The target was a PIN domain-containing protein from Gammaproteobacteria, possibly one domain of a longer chain. Its site was a mostly helical surface with adjoining loops, and the binder was an antibody Fv. All structures and binding effects described here were computed, not measured.

Target sequence: MVSFLPNVNEEWIDNIDAVLSTMDKEIKKLDRSISSTINVTNLVLNTNYSMPPKFSGLNISSKIKSLSEHFLKSCQCIERTNDHTLKAMQRVRKLEAPARKGKLEPKDCEIVECFLEFCQELRKAGFNEKIIFVTANKDDFGSYNALKPPLDIQFASHQALLINSVEHVLALAKRQIQ

Starting design: VH: QVQLQHSGGGLEQPGGSLRISCAASGFTSGLYFMSWVRQAPGKGLQWVSTININNGETHYADSVRGRFTVSRDTSKNMVYLQMNSLRVEDTALYYCVKILLFLHFWGQGTLVTVSS VL: DIQMTQSPATLSVSPGETVTLSCRASQSDYTLVAWYRHKAGQAPMILVSGTDIRASGAPARFSGSGYGTEFTLTITSLQSEDFAVYYCLQDDLLTLTFGQGTKVEVK

Backbone model:
Amino acid sequence: MVSFLPNVNEEWIDNIDAVLSTMDKEIKKLDRSISSTINVTNLVLNTNYSMPPKFSGLNISSKIKSLSEHFLKSCQCIERTNDHTLKAMQRVRKLEAPARKGKLEPKDCEIVECFLEFCQELRKAGFNEKIIFVTANKDDFGSYNALKPPLDIQFASHQALLINSVEHVLALAKRQIQ
Amino acid sequence: QVQLQHSGGGLEQPGGSLRISCAASGFTSGLYFMSWVRQAPGKGLQWVSTININNGETHYADSVRGRFTVSRDTSKNMVYLQMNSLRVEDTALYYCVKILLFLHFWGQGTLVTVSS
Amino acid sequence: DIQMTQSPATLSVSPGETVTLSCRASQSDYTLVAWYRHKAGQAPMILVSGTDIRASGAPARFSGSGYGTEFTLTITSLQSEDFAVYYCLQDDLLTLTFGQGTKVEVK
Repeated sequence: MVSFLPNVNEEWIDNIDAVLSTMDKEIKKLDRSISSTINVTNLVLNTNYSMPPKFSGLNISSKIKSLSEHFLKSCQCIERTNDHTLKAMQRVRKLEAPARKGKLEPKDCEIVECFLEFCQELRKAGFNEKIIFVTANKDDFGSYNALKPPLDIQFASHQALLINSVEHVLALAKRQIQ
Repeated sequence: QVQLQHSGGGLEQPGGSLRISCAASGFTSGLYFMSWVRQAPGKGLQWVSTININNGETHYADSVRGRFTVSRDTSKNMVYLQMNSLRVEDTALYYCVKILLFLHFWGQGTLVTVSS
Repeated sequence: DIQMTQSPATLSVSPGETVTLSCRASQSDYTLVAWYRHKAGQAPMILVSGTDIRASGAPARFSGSGYGTEFTLTITSLQSEDFAVYYCLQDDLLTLTFGQGTKVEVK
């Protein structure tokens, strides 16, 4: 199961419906592209490949919204714990990602600490599904397969992924179905 | 592994007081809520109260507000429900429920009986 | 205040059948729902959380789905222990709202 994960709190909330609308459009494009490719392949090569279930029927965008809203609400309710605030301050002081020179990003540092503890608690509870952190902010976090330290080690040790776009999340969901 | 262990419970008279508790293990402190849920004989499940373990914020169902107090001891990973001014309708099997976002973990329950 | 409405109130079926139980939330926001099976004399058993995540220890015949205000629990190949009351639950982190239950009984 793919979990949609934390983003910059204020900007995400203001734009979530627009992001989800774009995601729904990309899902429909993907369904059409698959259908066209299968139809052309069957006609040209005289084969009988079956149509897979449509991704638009999986309600991926609504699940991602619900999970993200629950996570951000949980982060807001706990953001003043001494442990998370202290660890976030340590990231800022050491310029550890997502903090960097000229952009300290204390809020993002707090969200990352919440996320990592959330992953740890889920793994202790036996939740073994993929956990995905989605952010377009490559400058502060890095990219898929090239996370900025120490996020590379921290995400790996918690069996978590960082992905830079919802289109990439859809590609991973497609592979899981196949 | 995650475990929720109940203690307390028992028999009390109307107007009396009782405290029940729930110990959580297999968790670290952090991102979670603890709720009390009860089931009276022959009835459905009823939410009683929720506490935010991290900051101590509490929420109560209308039927218990002002009579019940939920609290925590983070050093012992304990949650308590102090039940005052007990009524016969508070008779129920009481469950603690740990909430990790969308995952819920239930204790085995403890019986509270309120009768003359 | 969110309300969770389950239907049908009672469902009479034979063992081995596939059944679908419904739960409707009173608000149209994106909602995560949990499903529980409750047999008399036992603690409720979690079957599904996060709308479609089967709980650890829940039999594979249980699956959840839904979005918005409409949620379902599907039980394939109904077993003798599945004749019980089923509850849906909406969780907003601060409160828990239970549906009134659907009783599944032998035809």

Numbering runs sequentially along each chain. Binder residues are marked VH or VL, and unmarked residues are the target's. At the start, VH CDR3 lay against hydrophobic residues including Leu67, Phe118 and Phe127, while VL reached Lys63, His70 and Lys73. Each new design was built on, and compared with, the best so far: the working design.

Checked in silico, arginine in place of VH Asn52 looked like an upgrade. The asparagine in CDR2 had hydrogen-bonded to the backbone of Cys77, whereas arginine bonded to the backbones of Lys73 and Ser74. Its long side chain, rich in hydrogen-bond donors, probably suited those carbonyls. This became the working design.

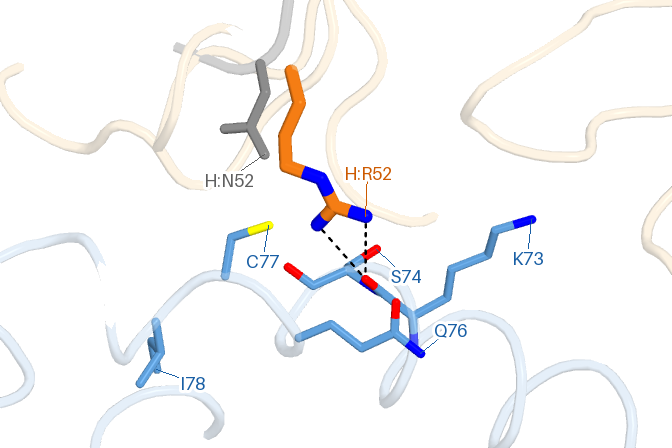
Arginine in place of VH Asn52 near Lys73, Ser74 and Cys77, with the old side chain gray, the new one orange and target residues blue. Only one of the repeated predictions is pictured each time, with dashes for its possible hydrogen bonds; the text counts only contacts that most of the models share.

With isoleucine in place of VL Leu93, predicted binding fell sharply. The CDR3 leucine had rested against His70, Lys73 and Ser74, but now the complex could not be modelled reliably. Branching next to the backbone may have fitted poorly here, and leucine stayed.

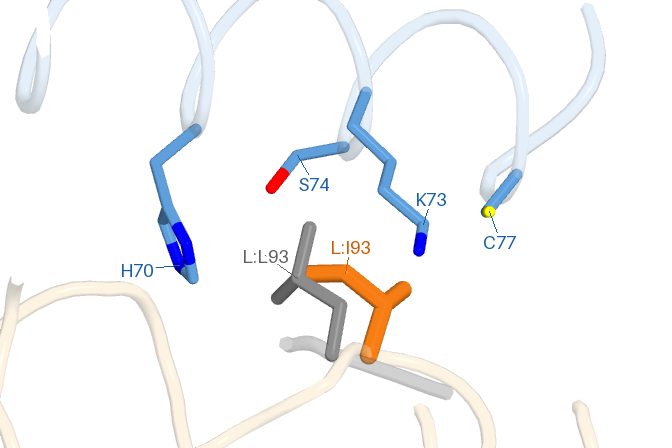
Isoleucine in place of VL Leu93, beside His70, Lys73 and Ser74.

When proline was introduced in place of VL Asp91, predicted affinity fell. This CDR3 position lost its contact with His70, the binder shifted, and VH Leu101 lost a backbone hydrogen bond to the same histidine. Proline's rigid ring may have distorted the loop. The substitution was dropped.

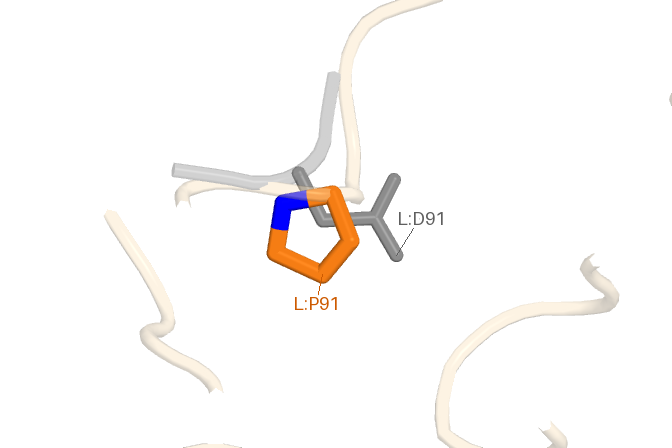
Proline in place of VL Asp91, with the old binder laid onto the new pose.

A design with phenylalanine in place of VH Leu31, glycine in place of VH Asn54, asparagine in place of VL Tyr30 and serine in place of VL Asp91 was predicted to be stronger than the working design. In CDR1, VH Phe31 kept leucine's contacts with Glu117 and Phe118, left His84, and reached Ser74, Cys114 and Glu121. The backbone of VL Ser91 hydrogen-bonded to His70. Meanwhile, VH Gly54 gave up Thr81 and VL Asn30 lost most of tyrosine's contact around Ser66. The ring's broader coverage plausibly helped, though no substitution was isolated. All four were carried forward.

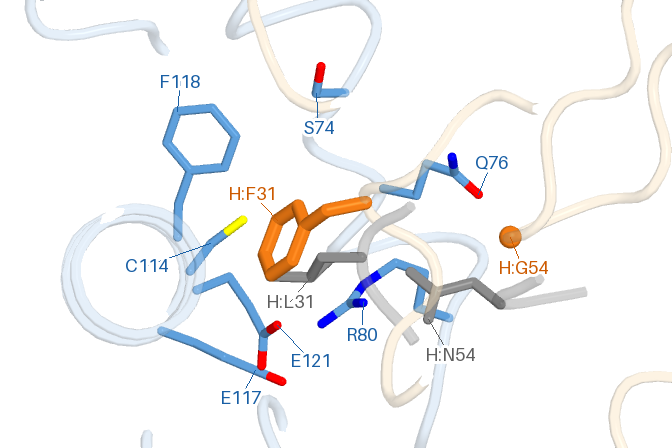
Phenylalanine in place of VH Leu31 and glycine in place of VH Asn54, near Ser74, Arg80, Glu117 and Phe118.

Tyrosine in place of VH Phe31, tryptophan in place of VL Asp52 and glutamine in place of VL Ser91 looked like a large downgrade in silico. Tyrosine added hydrogen bonds to Glu117 and the Cys114 backbone. However, tryptophan traded a salt bridge with Lys63 for nonpolar contact with Lys63 and Leu67, and VL Gln91 only grazed His70. These losses may have outweighed the new bonds, and the set was discarded.

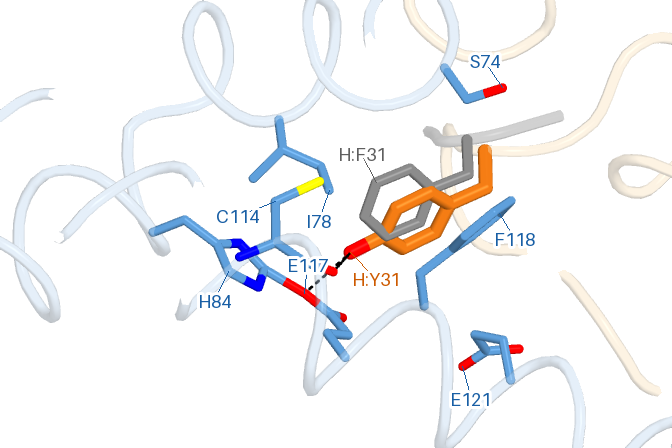
Tyrosine in place of VH Phe31, among Cys114, Glu117 and Phe118.

With histidine in place of VH Phe33, predicted binding stayed about level. Phenylalanine had only brushed Ser74, and histidine only brushed His70, suggesting a peripheral position. VH Glu57 gained a salt bridge with Lys73 while VH Arg52 lost its bond to that residue's backbone. The working design was unchanged.

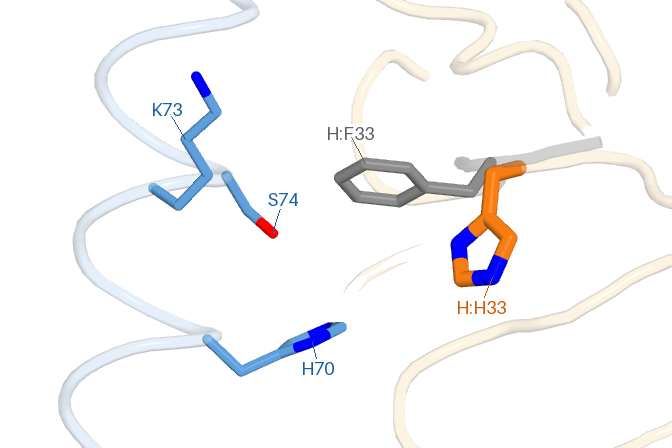
Histidine in place of VH Phe33, near His70, Lys73 and Ser74.

Once threonine in place of VH Asn55, phenylalanine in place of VH Leu103 and methionine in place of VL Leu93 were introduced, predicted affinity fell steeply. The local contacts did not explain this: threonine gained Cys77, phenylalanine added Leu122 and Ala125 to Phe127, and methionine kept His70 and Lys73. Elsewhere, VL framework residues Tyr67 and Gly68 lost hydrogen bonds to the Lys54 and Gly57 backbones. None of the three was kept.

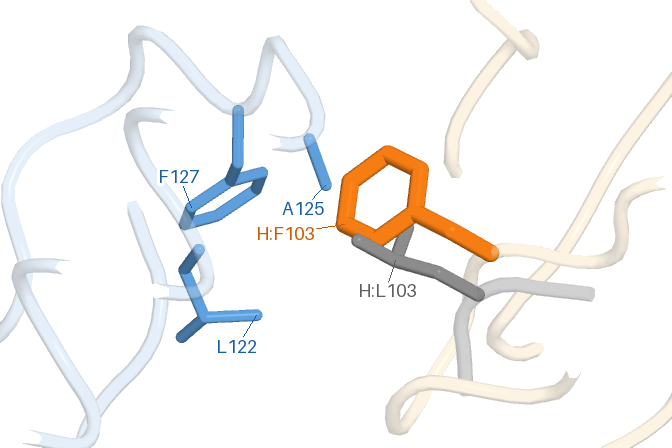
Phenylalanine in place of VH Leu103, beside Leu122, Ala125 and Phe127.

Against the working design, lysine in place of VH Gly30, valine in place of VH Leu100, alanine in place of VL Gly50 and glycine in place of VL Asp92 gave much weaker predicted binding. Lysine found no stable partner, and the shorter valine hardly reached Phe118, Glu121 and Leu122, which leucine had covered. The VL positions lost backbone hydrogen bonds to Lys63 and Lys73, respectively. Any of these could have contributed, and all were dropped.

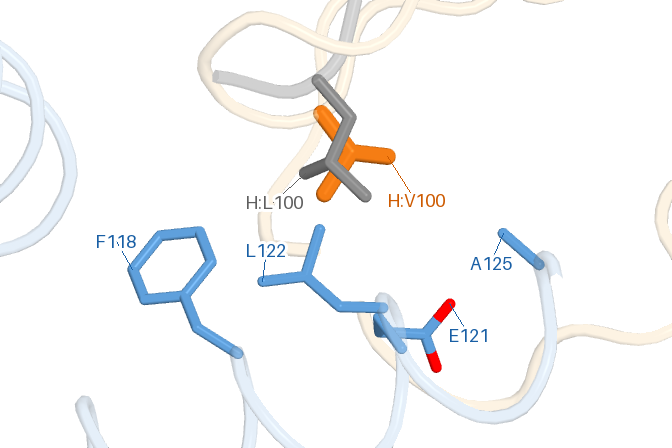
Valine in place of VH Leu100, facing Phe118, Glu121 and Leu122.

Checked in silico, lysine in place of VH Ser29, tyrosine in place of VL Gly50 and glycine in place of VL Ser91 looked like a major downgrade. Lysine made a salt bridge with Glu117 and tyrosine met Leu67, but the backbone hydrogen bonds from VL Gly50 to Lys63 and from VL Ser91 to His70 disappeared. A bulky ring may have prevented the close approach that glycine allowed. The design was set aside.

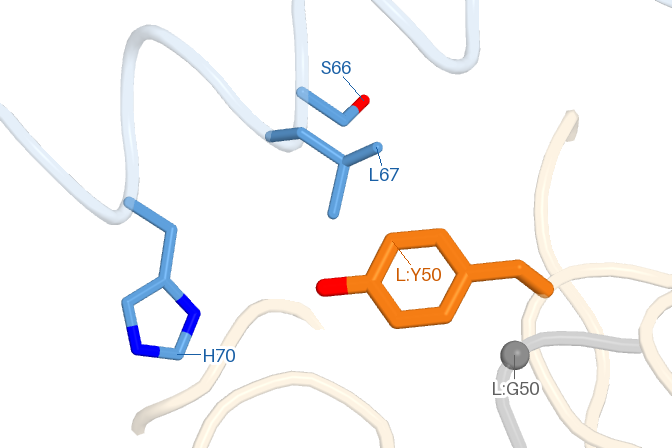
Tyrosine in place of VL Gly50, near Ser66, Leu67 and His70.

With asparagine in place of VL Thr31, predicted binding fell. The CDR1 threonine had touched Asn59 and hydrogen-bonded to the Lys63 backbone, while asparagine merely skimmed Ser66. Threonine's short reach apparently suited this spot, and it was retained.

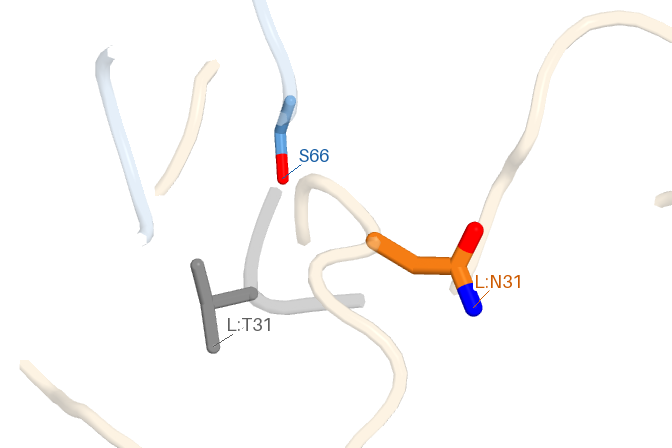
Asparagine in place of VL Thr31 near Ser66, with the old binder laid onto the new pose.

With leucine in place of VH Phe31, valine in place of VH Phe33 and isoleucine in place of VH Leu101 introduced, predicted affinity held roughly steady. VH Leu31 still covered Ser74, Glu117 and Phe118, and valine made no lasting contact. Isoleucine kept His70 and Phe118, exchanging Leu67 and Leu122 for Phe71. Preserving hydrophobic bulk around Phe118 may have been enough. The working design stood.

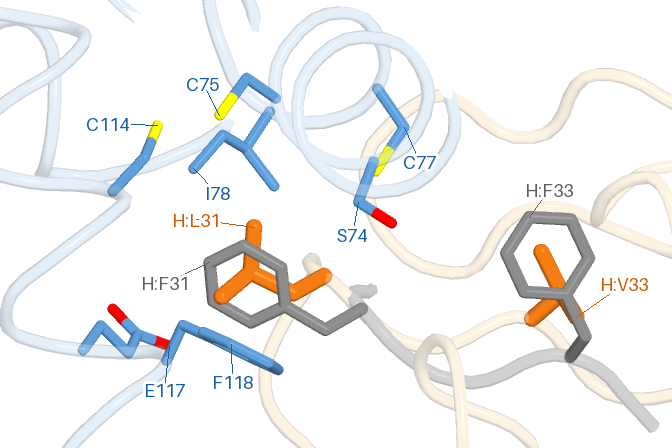
Leucine in place of VH Phe31 and valine in place of VH Phe33, near Ser74, Glu117 and Phe118.

Asparagine in place of VH Leu101, tyrosine in place of VH Leu103 and threonine in place of VL Asn30 were together predicted to be far weaker than the working design. No dependable pose emerged. VH Leu101 had nestled among Leu67, His70, Phe118 and Leu122, so a polar amide there was a likely, though unisolated, cause. All three were discarded.

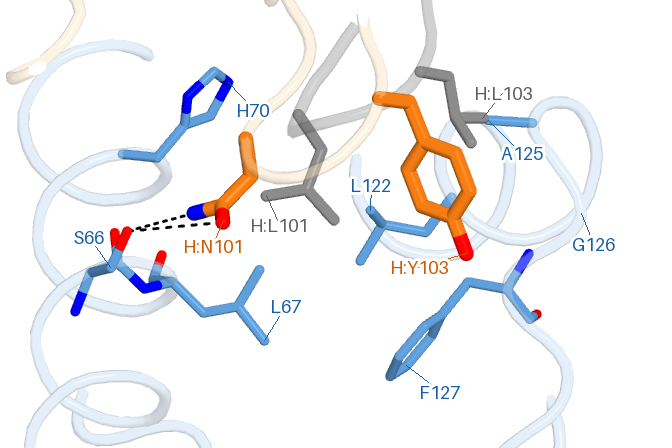
Asparagine in place of VH Leu101 and tyrosine in place of VH Leu103, near Leu67, His70, Leu122 and Phe127.

In silico, threonine in place of VH Leu103 looked like a downgrade. Leucine had leaned on Phe127, but the smaller, more polar threonine scarcely reached it, and neighbouring VH Phe102 lost Leu67. This hydrophobic patch seemed to need the longer nonpolar side chain, so leucine stayed.

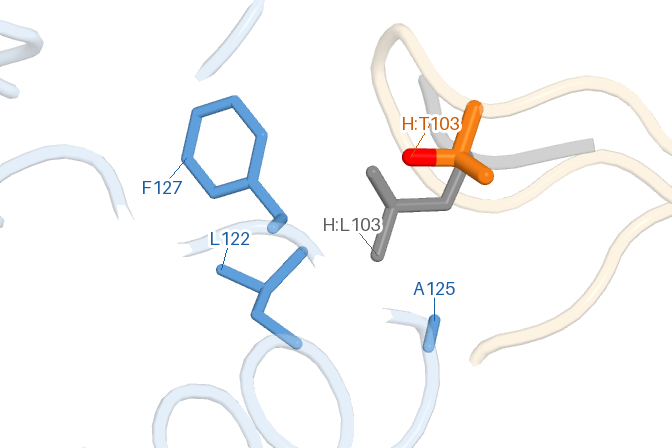
Threonine in place of VH Leu103, beside Ala125 and Phe127.

With phenylalanine in place of VH Leu100, isoleucine in place of VL Leu32, aspartate in place of VL Gly50 and asparagine in place of VL Asp52, predicted binding fell. Phenylalanine kept leucine's partners, and the Lys63 salt bridge simply moved from VL position 52 to 50. Isoleucine, however, lost leucine's hold on Lys63, Ser66, Leu67 and His70, and VH Arg52 came near the like-charged Lys73. Either might have been costly, and the set was dropped.

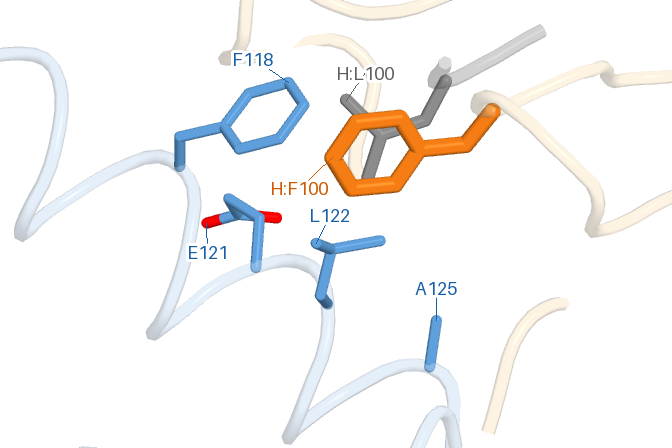
Phenylalanine in place of VH Leu100, facing Phe118, Glu121 and Leu122.

When serine was introduced in place of VH Phe31, predicted affinity fell sharply. Serine lost Glu117, Phe118 and Glu121 and made only glancing contacts nearby. Since leucine had been tolerated in an earlier combination, this position probably needed hydrophobic bulk more than a ring as such. Phenylalanine was kept.

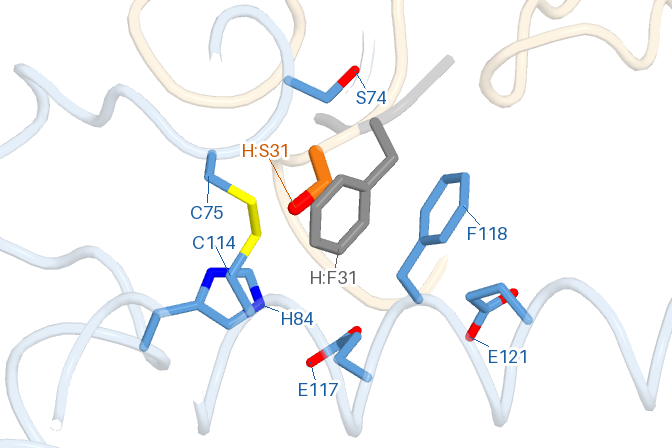
Serine in place of VH Phe31, near Ser74, Cys114 and Phe118.

Compared with the working design, histidine in place of VH Phe33, tyrosine in place of VL Asn30 and tyrosine in place of VL Ile53 gave stronger predicted binding. VL Ile53 in CDR2 had touched only Glu129. Its replacement also lay against Phe127 and hydrogen-bonded to the Gly126 backbone, using both ring and hydroxyl. The other two made no stable contact, and histidine alone had been neutral, making VL Tyr53 the likeliest contributor, though it was never tested alone. All three were carried forward.

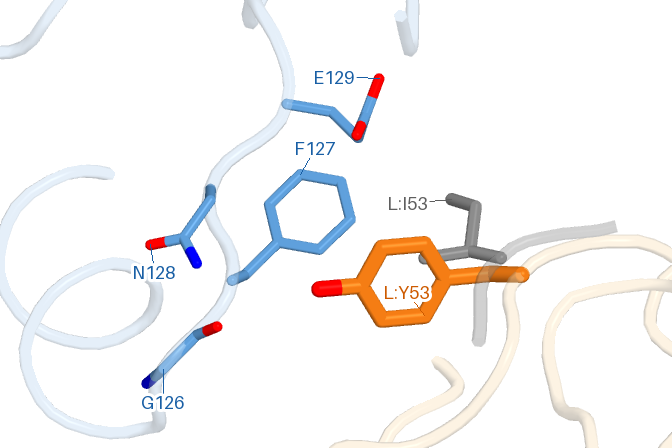
Tyrosine in place of VL Ile53, beside Gly126, Phe127 and Glu129.

That design was the best overall, predicted to bind far better than the start, with a moderately confident interface. It differed from the start by VH Phe31, His33, Arg52 and Gly54 and VL Tyr53 and Ser91, with VL position 30 back at tyrosine.

Final design: VH: QVQLQHSGGGLEQPGGSLRISCAASGFTSGFYHMSWVRQAPGKGLQWVSTIRIGNGETHYADSVRGRFTVSRDTSKNMVYLQMNSLRVEDTALYYCVKILLFLHFWGQGTLVTVSS VL: DIQMTQSPATLSVSPGETVTLSCRASQSDYTLVAWYRHKAGQAPMILVSGTDYRASGAPARFSGSGYGTEFTLTITSLQSEDFAVYYCLQSDLLTLTFGQGTKVEVK

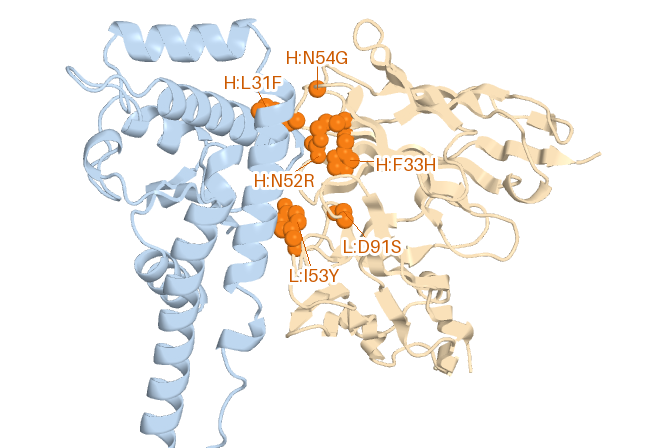
The final complex, with the target pale blue, the binder pale orange and side chains that differ from the start as orange spheres.

For this target, the predictions favor a large hydrophobic side chain at VH 31 against Phe118, and leucine-rich VH CDR3 positions 100 to 103 covering Leu67, Phe118, Leu122 and Phe127. Around that core, they favor arginine at VH 52, although its contacts varied between models, along with threonine at VL 31 and leucine at VL 93 beside His70 and Lys73. With evidence only from combined substitutions, they also favor VL Leu32, Gly50 and Asp52 around Lys63, and VL Tyr53 by Phe127. VH 33 appears permissive. The changes to avoid are small or polar residues in the hydrophobic core, proline at VL 91, isoleucine at VL 93, and new contacts that come at the cost of the VL hydrogen bonds and salt bridge.